# Designing a minibinder for a PepSY-like domain

The target is a beta-lactamase-inhibitor-like PepSY-like domain-containing protein from Bacteroidota.

Target sequence: MKKIMLLLGVFAVSFGTVNANPGSEEVDARVLGAFKKEFATAKDITWTLAPNYYQASFVYNEQHITAYYNTVGELLGLARFVSPVDLPLALQADLKKNYQSYWISNLFEAATSEGTTYYITIEDADQSVVLKSDNARDWDQYKKVKKS

Starting binder: DNDKIKRILEWLIPMAEILLRMLRRELKRQEEEGNKEEARQIRKSMRQIEEAIDEMEKMLEKLSQQ

Structure prediction before any mutation:
């Protein structure tokens, strides 16, 4: 509960959006239609409405997915939290070769019309490192955060 | 606590960056289609998200300097 409220608060402040926690009846019919066509068996669906996009957060095929639609129901992209075994094999090998002393605390895949990007957070006792991959072959350092 | 806030910011910042990439591409498409009012609204939303990312990065930096 506390994490969910913090997440929603940071999200709302960060994006300047109104989150009325709407039901499906407040979602544009074109957006809802596109969503149901692709994700018919989705569970635990939560909509967030913003001025220029709709966000759906849901569970589909045992994965937590966030989908973004424009105002007329076209899919802008997907973000999904995946496990390390779902990574392209080259990225798995790169982690094992270059970061084997770290543990993984978060991993998500973002798919857009431009391609797929991966973000992984790895940690040891002293730091947290966010790595990014746009090429599915190796990881680049995106951000490094020292632990206190 | 601060560690939980740090962890949330660590994935929320890149997720917001991905949203910016989605909107940047949508902006280009609306401009090519001549939809000036929609493009203006998208630019406004992108600016707000950029500002939010800046604030989240500042917050993460402050929490990391303790």
């Amino acid at each position: 509960m506390k994490k969910i409220m913090l997440l929603l608060g940071v999200f709302a402040v960060s994006f300047g959006t109104v989150n009325a926690n709407p039901g499906s009846e407040e979602v544009d019919a074109r957006v809802l239609g596109a969503f149901k066509k692709e994700f018919a068996t989705a569970k635990d669906i939560t909509w967030t409405l913003a001025p220029n996009y709709y966000q759906a957060s849901f569970v589909y095929n045992e994965q937590h997915i966030t989908a973004y639609y424009n105002t007329v129901g076209e899919l802008l992209g997907l973000a999904r939290f995946v496990s390390p075994v779902d990574l392209p094999l080259a990225l798995q090998a790169d982690l094992k070769k270059n970061y084997q002393s770290y543990w993984i605390s978060n991993l998500f895949e973002a798919a857009t019309s431009e391609g797929t990007t991966y973000y992984i957070t790895i940690e040891d006792a002293d730091q947290s490192v966010v790595l990014k991959s746009d090429n599915a072959r190796d990881w680049d350092q995106y951000k490094k955060v020292k632990k206190s | 606590d601060n560690d939980k806030i740090k962890r949330i910011l660590e994935w929320l910042i890149p997720m917001a960056e991905i949203l910016l990439r989605m909107l940047r591409r949508e902006l280009k498409r609306q401009e090519e289609e001549g939809n000036k009012e929609e493009a203006r609204q998208i630019r406004k939303s992108m600016r707000q998200i950029e500002e939010a990312i800046d604030e989240m990065e500042k917050m993460l930096e402050k929490l990391s300097q303790q």

Every structure and effect here is a computed prediction, with nothing measured in a lab.

## Along the two binder helices

Problem 1. With the starting binder as the reference, what does R25K+E38Y+S64M do?

Solution. Predicted affinity falls sharply. Binder K25 keeps arginine's contacts with target S113 and E114, position 38 stays peripheral, and M64 adds packing against target S128, V145 and K147. Binder P14 and I18 lose target Y142 and T117 respectively, but the contacts hardly explain so large a fall.

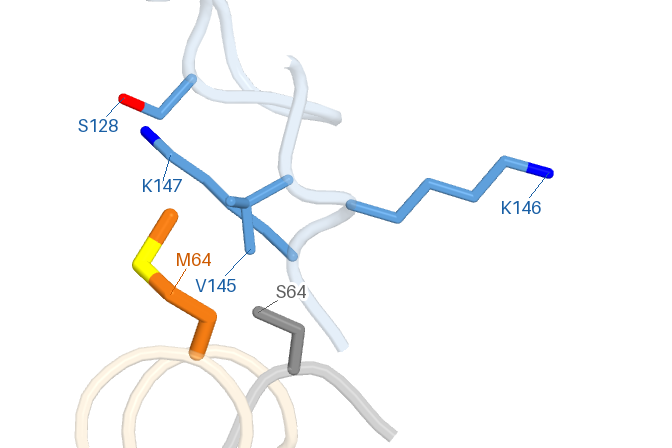
S64M near target S128, V145 and K147, with the old side chain gray, the new one orange and target residues blue. Here and below, any dashes link polar atoms that lie close in one sampled model; some don't hold up in repeat predictions, and the text doesn't count them.

Problem 2. How does R7E+Q41N+I49F compare?

Solution. Predicted affinity decreases. Binder position 7 loses its salt bridge to target E123, position 41 remains marginal, and position 49 trades target F15 for F11. Reversing the charge near an acidic residue is a plausible cause.

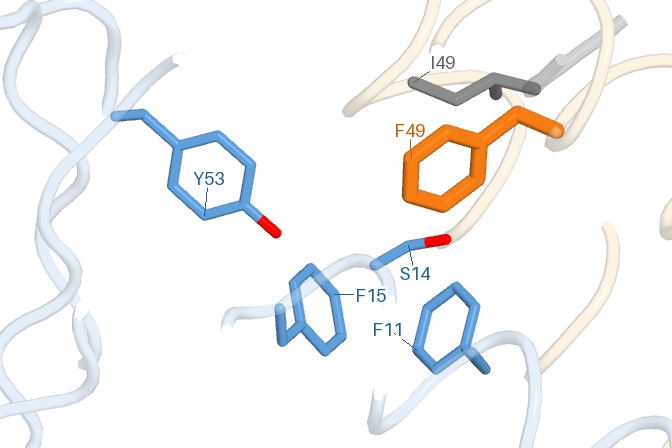
I49F beside target F11, F15 and Y53.

Problem 3. What follows from D1S+M22I?

Solution. Predicted affinity rises, and this mutant becomes the reference. Binder position 1 has no lasting contact either way. Binder I22 keeps methionine's packing against target Y68, L76 and T112, though not G77, while binder M15 gains target A79. The stiffer, branched isoleucine may suit this patch, but its effect is not isolated.

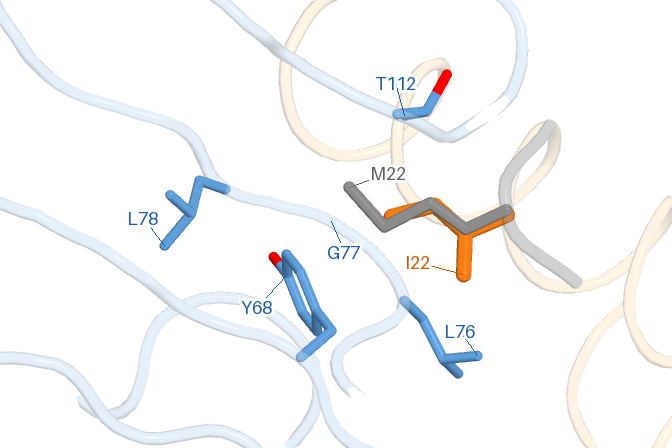
M22I among target Y68, L76, G77 and T112.

Problem 4. What does L12I+A16P+L60F do to the new reference?

Solution. It is computed to be strongly unfavorable. In the reference, binder L12 rests against target F11 and F15, and binder L60 against target V145. The mutant cannot be placed reliably, so its contacts are unknown. Proline lacks a backbone NH and may disrupt helix 1 at position 16.

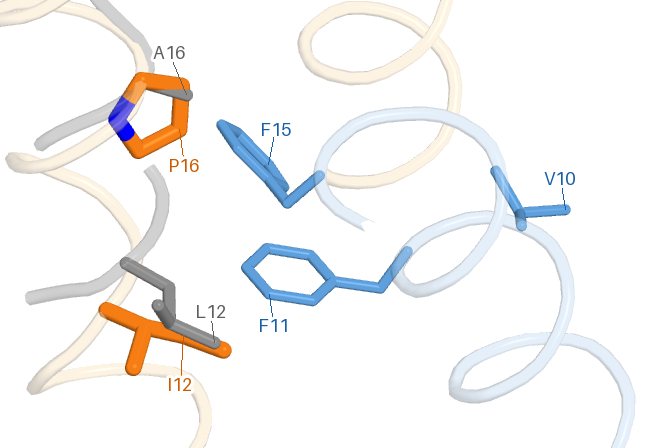
L12I+A16P near target V10, F11 and F15.

Problem 5. How does I42L+E55D fare?

Solution. Predicted affinity is essentially unchanged, and the reference stays. Binder L42 meets target N52 as isoleucine does. The shorter D55 gives up contact with target K3, apparently at little cost.

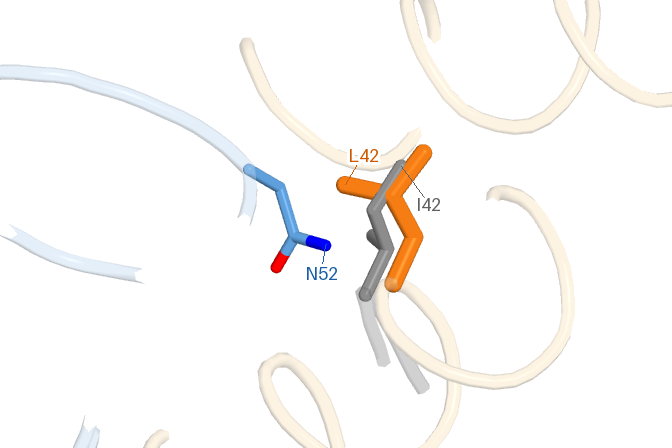
I42L beside target N52.

## Helix 1 and the target's sheet

Problem 6. What is the effect of L19G+A52V?

Solution. Predicted affinity decreases steeply. Binder L19 lies against target S14, Y53 and Y68, whereas glycine only grazes the tyrosines. Binder position 52 moves from target V10 to F11, and the pose changes. Glycine probably costs both hydrophobic packing and helix stability.

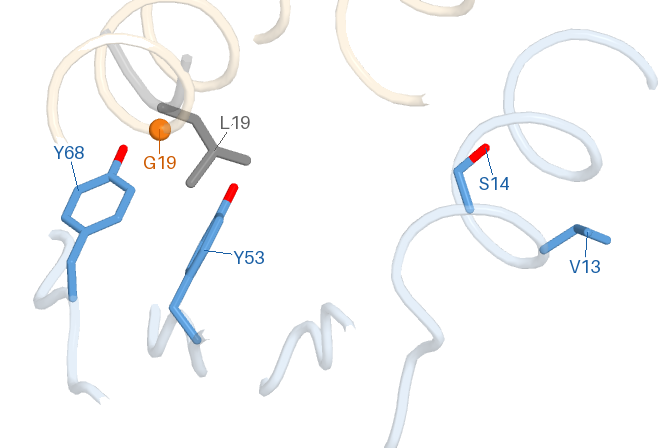
L19G facing target S14, Y53 and Y68.

Problem 7. What happens with L12P+M15L+E51G?

Solution. Predicted affinity falls far below the reference. The binder shifts, and its positions 12 and 51 retain little or no contact. Binder M15 nestles among target F15, A79, F81 and F108, while L15 only brushes the sheet. Either that loss or a proline within helix 1 could be responsible.

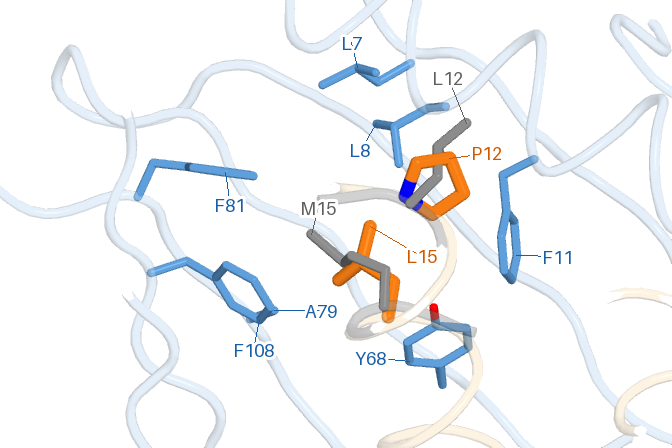
L12P+M15L near target F11, A79, F81 and F108.

Problem 8. How does P14V+R21H compare?

Solution. The pair is computed to be unfavorable. Binder V14 keeps proline's contacts with target F108 and Y119 and adds V130. Binder H21, however, loses arginine's hydrogen bond to target T117 and salt bridge to target D134. Histidine is likely too short and too weakly charged to stand in.

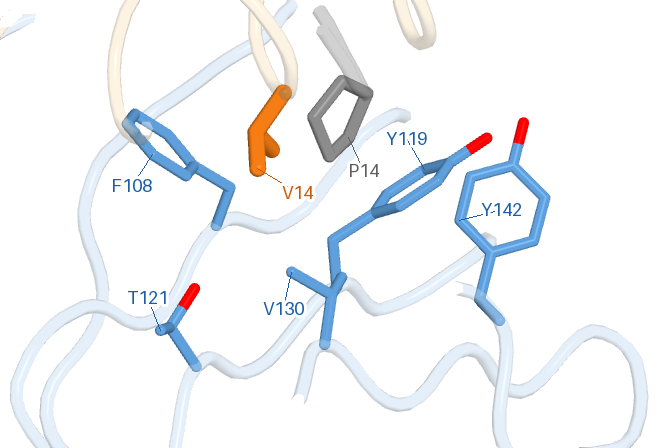
P14V against target F108, Y119 and V130.

Problem 9. What does R7H+E10Q do?

Solution. Predicted affinity holds steady, and neither substitution is kept. Binder H7 gives up the salt bridge to target E123 and touches target S105. Binder Q10 keeps the hydrogen bond to target S128 while removing a negative charge near E123. The lost attraction and relieved repulsion may cancel.

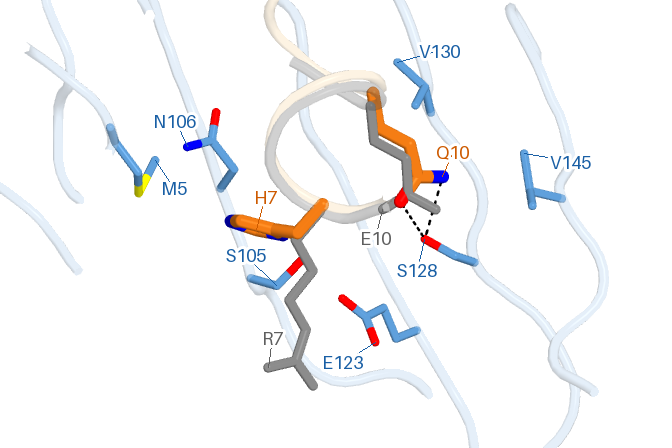
R7H+E10Q near target S105, E123, S128 and V130.

Problem 10. What follows from W11V+L23I+S64A?

Solution. Predicted affinity hardly moves, so the reference stands. Binder V11 loses target F15 but still reaches F81 and N106, and binder I23 still meets target Y53. Binder A64 drops a hydrogen bond to the backbone of target K146. Neither that bond nor tryptophan's bulk seems essential.

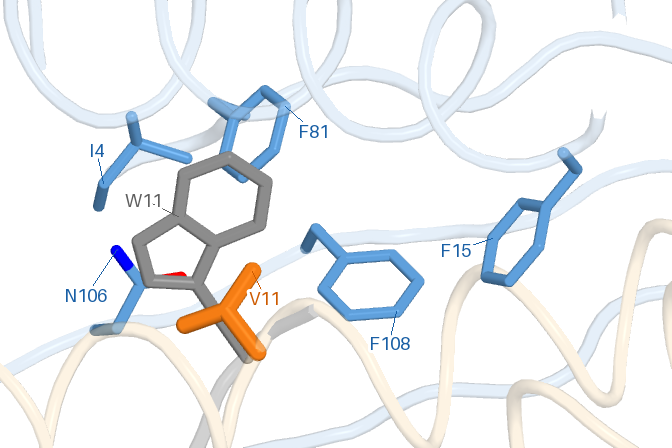
W11V beside target F15, F81 and N106.

Problem 11. How does L19K+L23E fare?

Solution. There is a large decrease in predicted affinity. Both new side chains hydrogen-bond to target Y53, which the leucines simply lie against. Meanwhile binder M15 loses target F81, and binder I22 loses target T112. Partly burying two charges probably costs more than the new bonds repay.

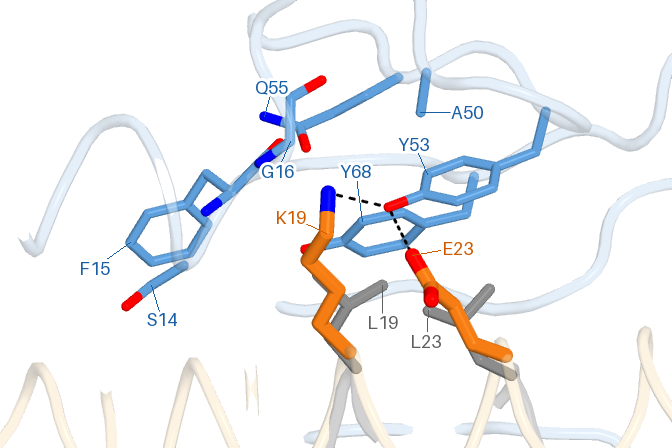
L19K+L23E around target S14, F15, Y53 and Y68.

Problem 12. What is the effect of K6L+M15I+S64F?

Solution. This mutant is computed to be highly unfavorable, and it has no dependable pose. It removes the binder side chains that hydrogen-bond to target S148 and K146, along with the methionine lying over target A79, F81 and F108. Both mutants that replace M15 fare badly, which suggests it matters, although neither changes it alone.

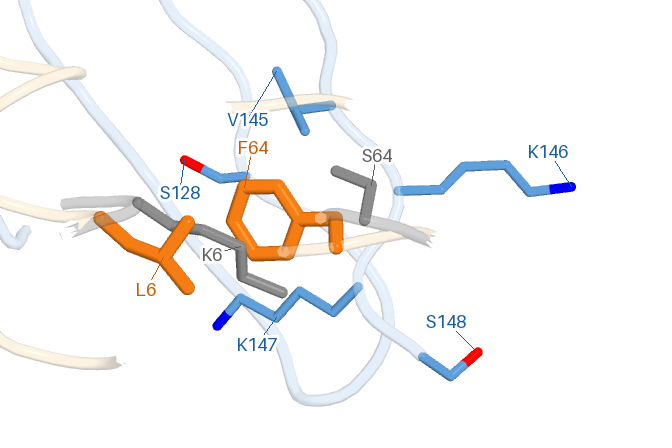
K6L+S64F near target V145, K146 and S148.

## The loops beside the far end of helix 1

Problem 13. What happens with R21Y+I42V?

Solution. Predicted affinity falls a long way. Binder Y21 still hydrogen-bonds to target T117 and leans on target A110, but the salt bridge to target D134 disappears. Binder V42 no longer reaches target N52. As with histidine, the missing charge at position 21 is a suspect, though the shorter side chain at 42 may contribute.

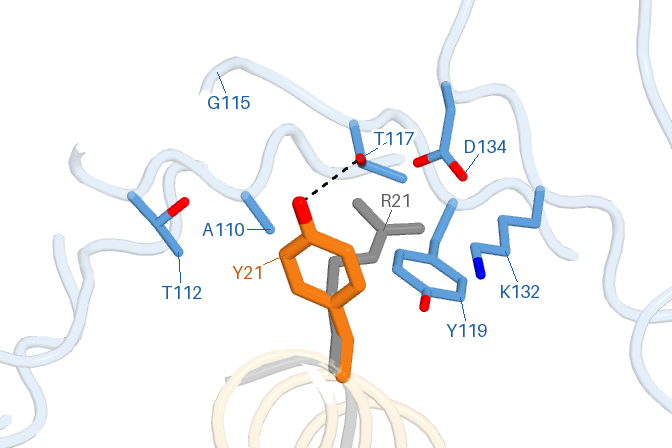
R21Y near target A110, T117 and D134, with the old binder overlaid on the new pose.

Problem 14. How does L23F+E26D compare?

Solution. Predicted affinity decreases greatly. Binder F23 keeps target Y53 and adds F15, while binder D26 loses faint contacts with target N70 and L76. The binder moves, shedding contacts at its positions 11, 12 and 15. Since isoleucine is tolerated at 23, the larger ring may be displacing the helix.

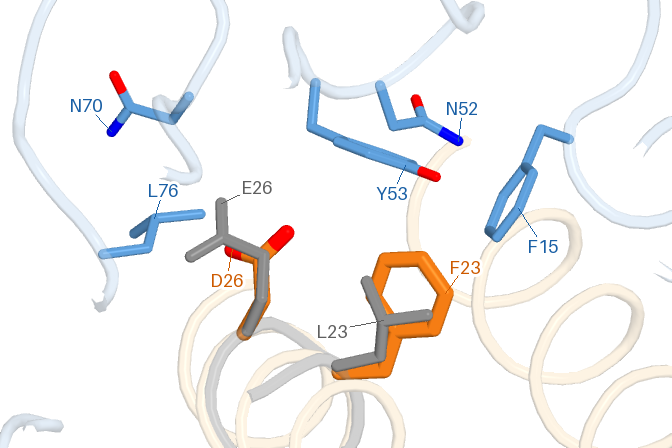
L23F+E26D near target F15, Y53, N70 and L76.

## The first turns of helix 1

Problem 15. What does E10A+L12D do?

Solution. Predicted affinity increases, and both substitutions join the reference. Binder A10 gives up the hydrogen bond to target S128 and the like charge near E123, instead touching target N106 and T121 and making a backbone hydrogen bond to N106. Binder D12 releases target F11 and F15.

The binder resettles, bringing its L9 against target S128, V130 and K143 and breaking its R7 salt bridge. Relieved repulsion and new packing may outweigh the losses.

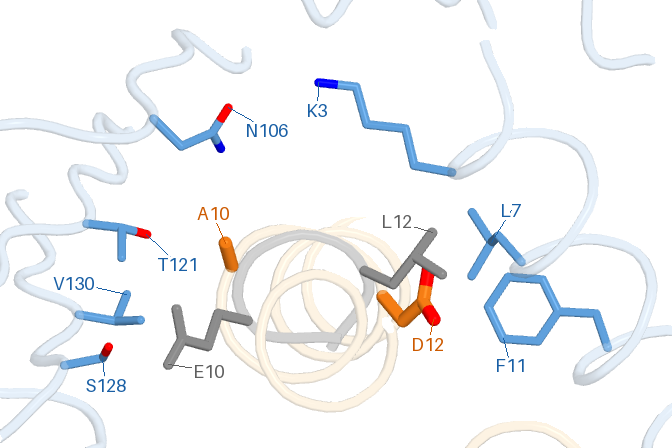
E10A+L12D near target F11, N106, T121 and S128.

Problem 16. What follows from I8G+A10L+W11V?

Solution. The combination is computed to be favorable and is kept. Binder position 8 has no stable contact before or after. Binder L10 exchanges alanine's partners for target V130, K143 and V145, as binder L9 withdraws. Binder V11 meets target F81 and N106 where tryptophan meets F81 and F108, and binder R7 regains its salt bridge to target E123. Because W11V also appears in a neutral mutant, leucine filling a nonpolar patch is the likelier cause, though unproven.

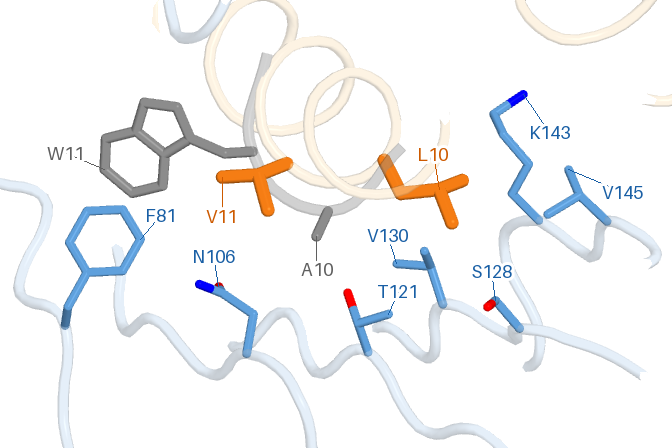
A10L+W11V against target F81, N106, V130, K143 and V145.

## The whole interface

The best design is mutant 16, which carries D1S+I8G+E10L+W11V+L12D+M22I relative to the start and has far higher predicted affinity.

Final sequence: SNDKIKRGLLVDIPMAEILLRILRRELKRQEEEGNKEEARQIRKSMRQIEEAIDEMEKMLEKLSQQ

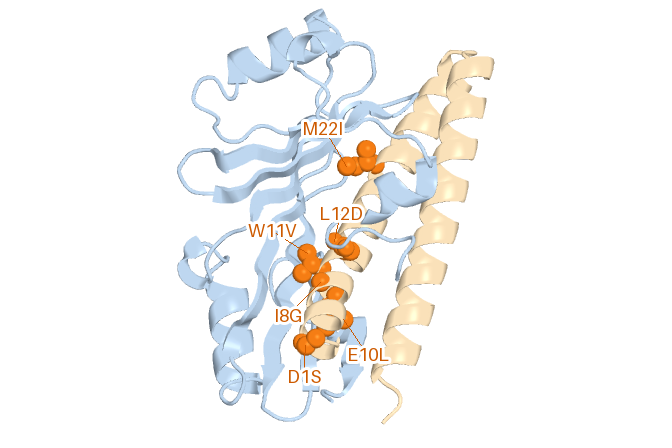
The final complex, with the target pale blue, the binder pale orange and side chains that differ from the start as orange spheres.

The predictions favor a nonpolar stripe along binder helix 1, although grouped substitutions leave each position's role an inference. Leucine at 10 covers target V130 and V145, valine suffices at 11, and binder P14 and I18 flank target Y119. Methionine at 15 lies over target A79 and F108. Medium-sized aliphatic side chains at 19, 22 and 23 suit target Y53, Y68 and L76.

Around this stripe, the favored design pairs binder R7, R21 and R29 with target E123, D134 and E74 respectively. Helix 2 offers isoleucine or leucine at 42 to target N52, and leucine at 60 to target V145.

The predictions argue against new prolines at binder positions 12 or 16, glycine at 19, charges at 19 and 23, and acidic residues near target E123. They also discourage bulky side chains at 23 or 64 and replacing binder M15 or R21.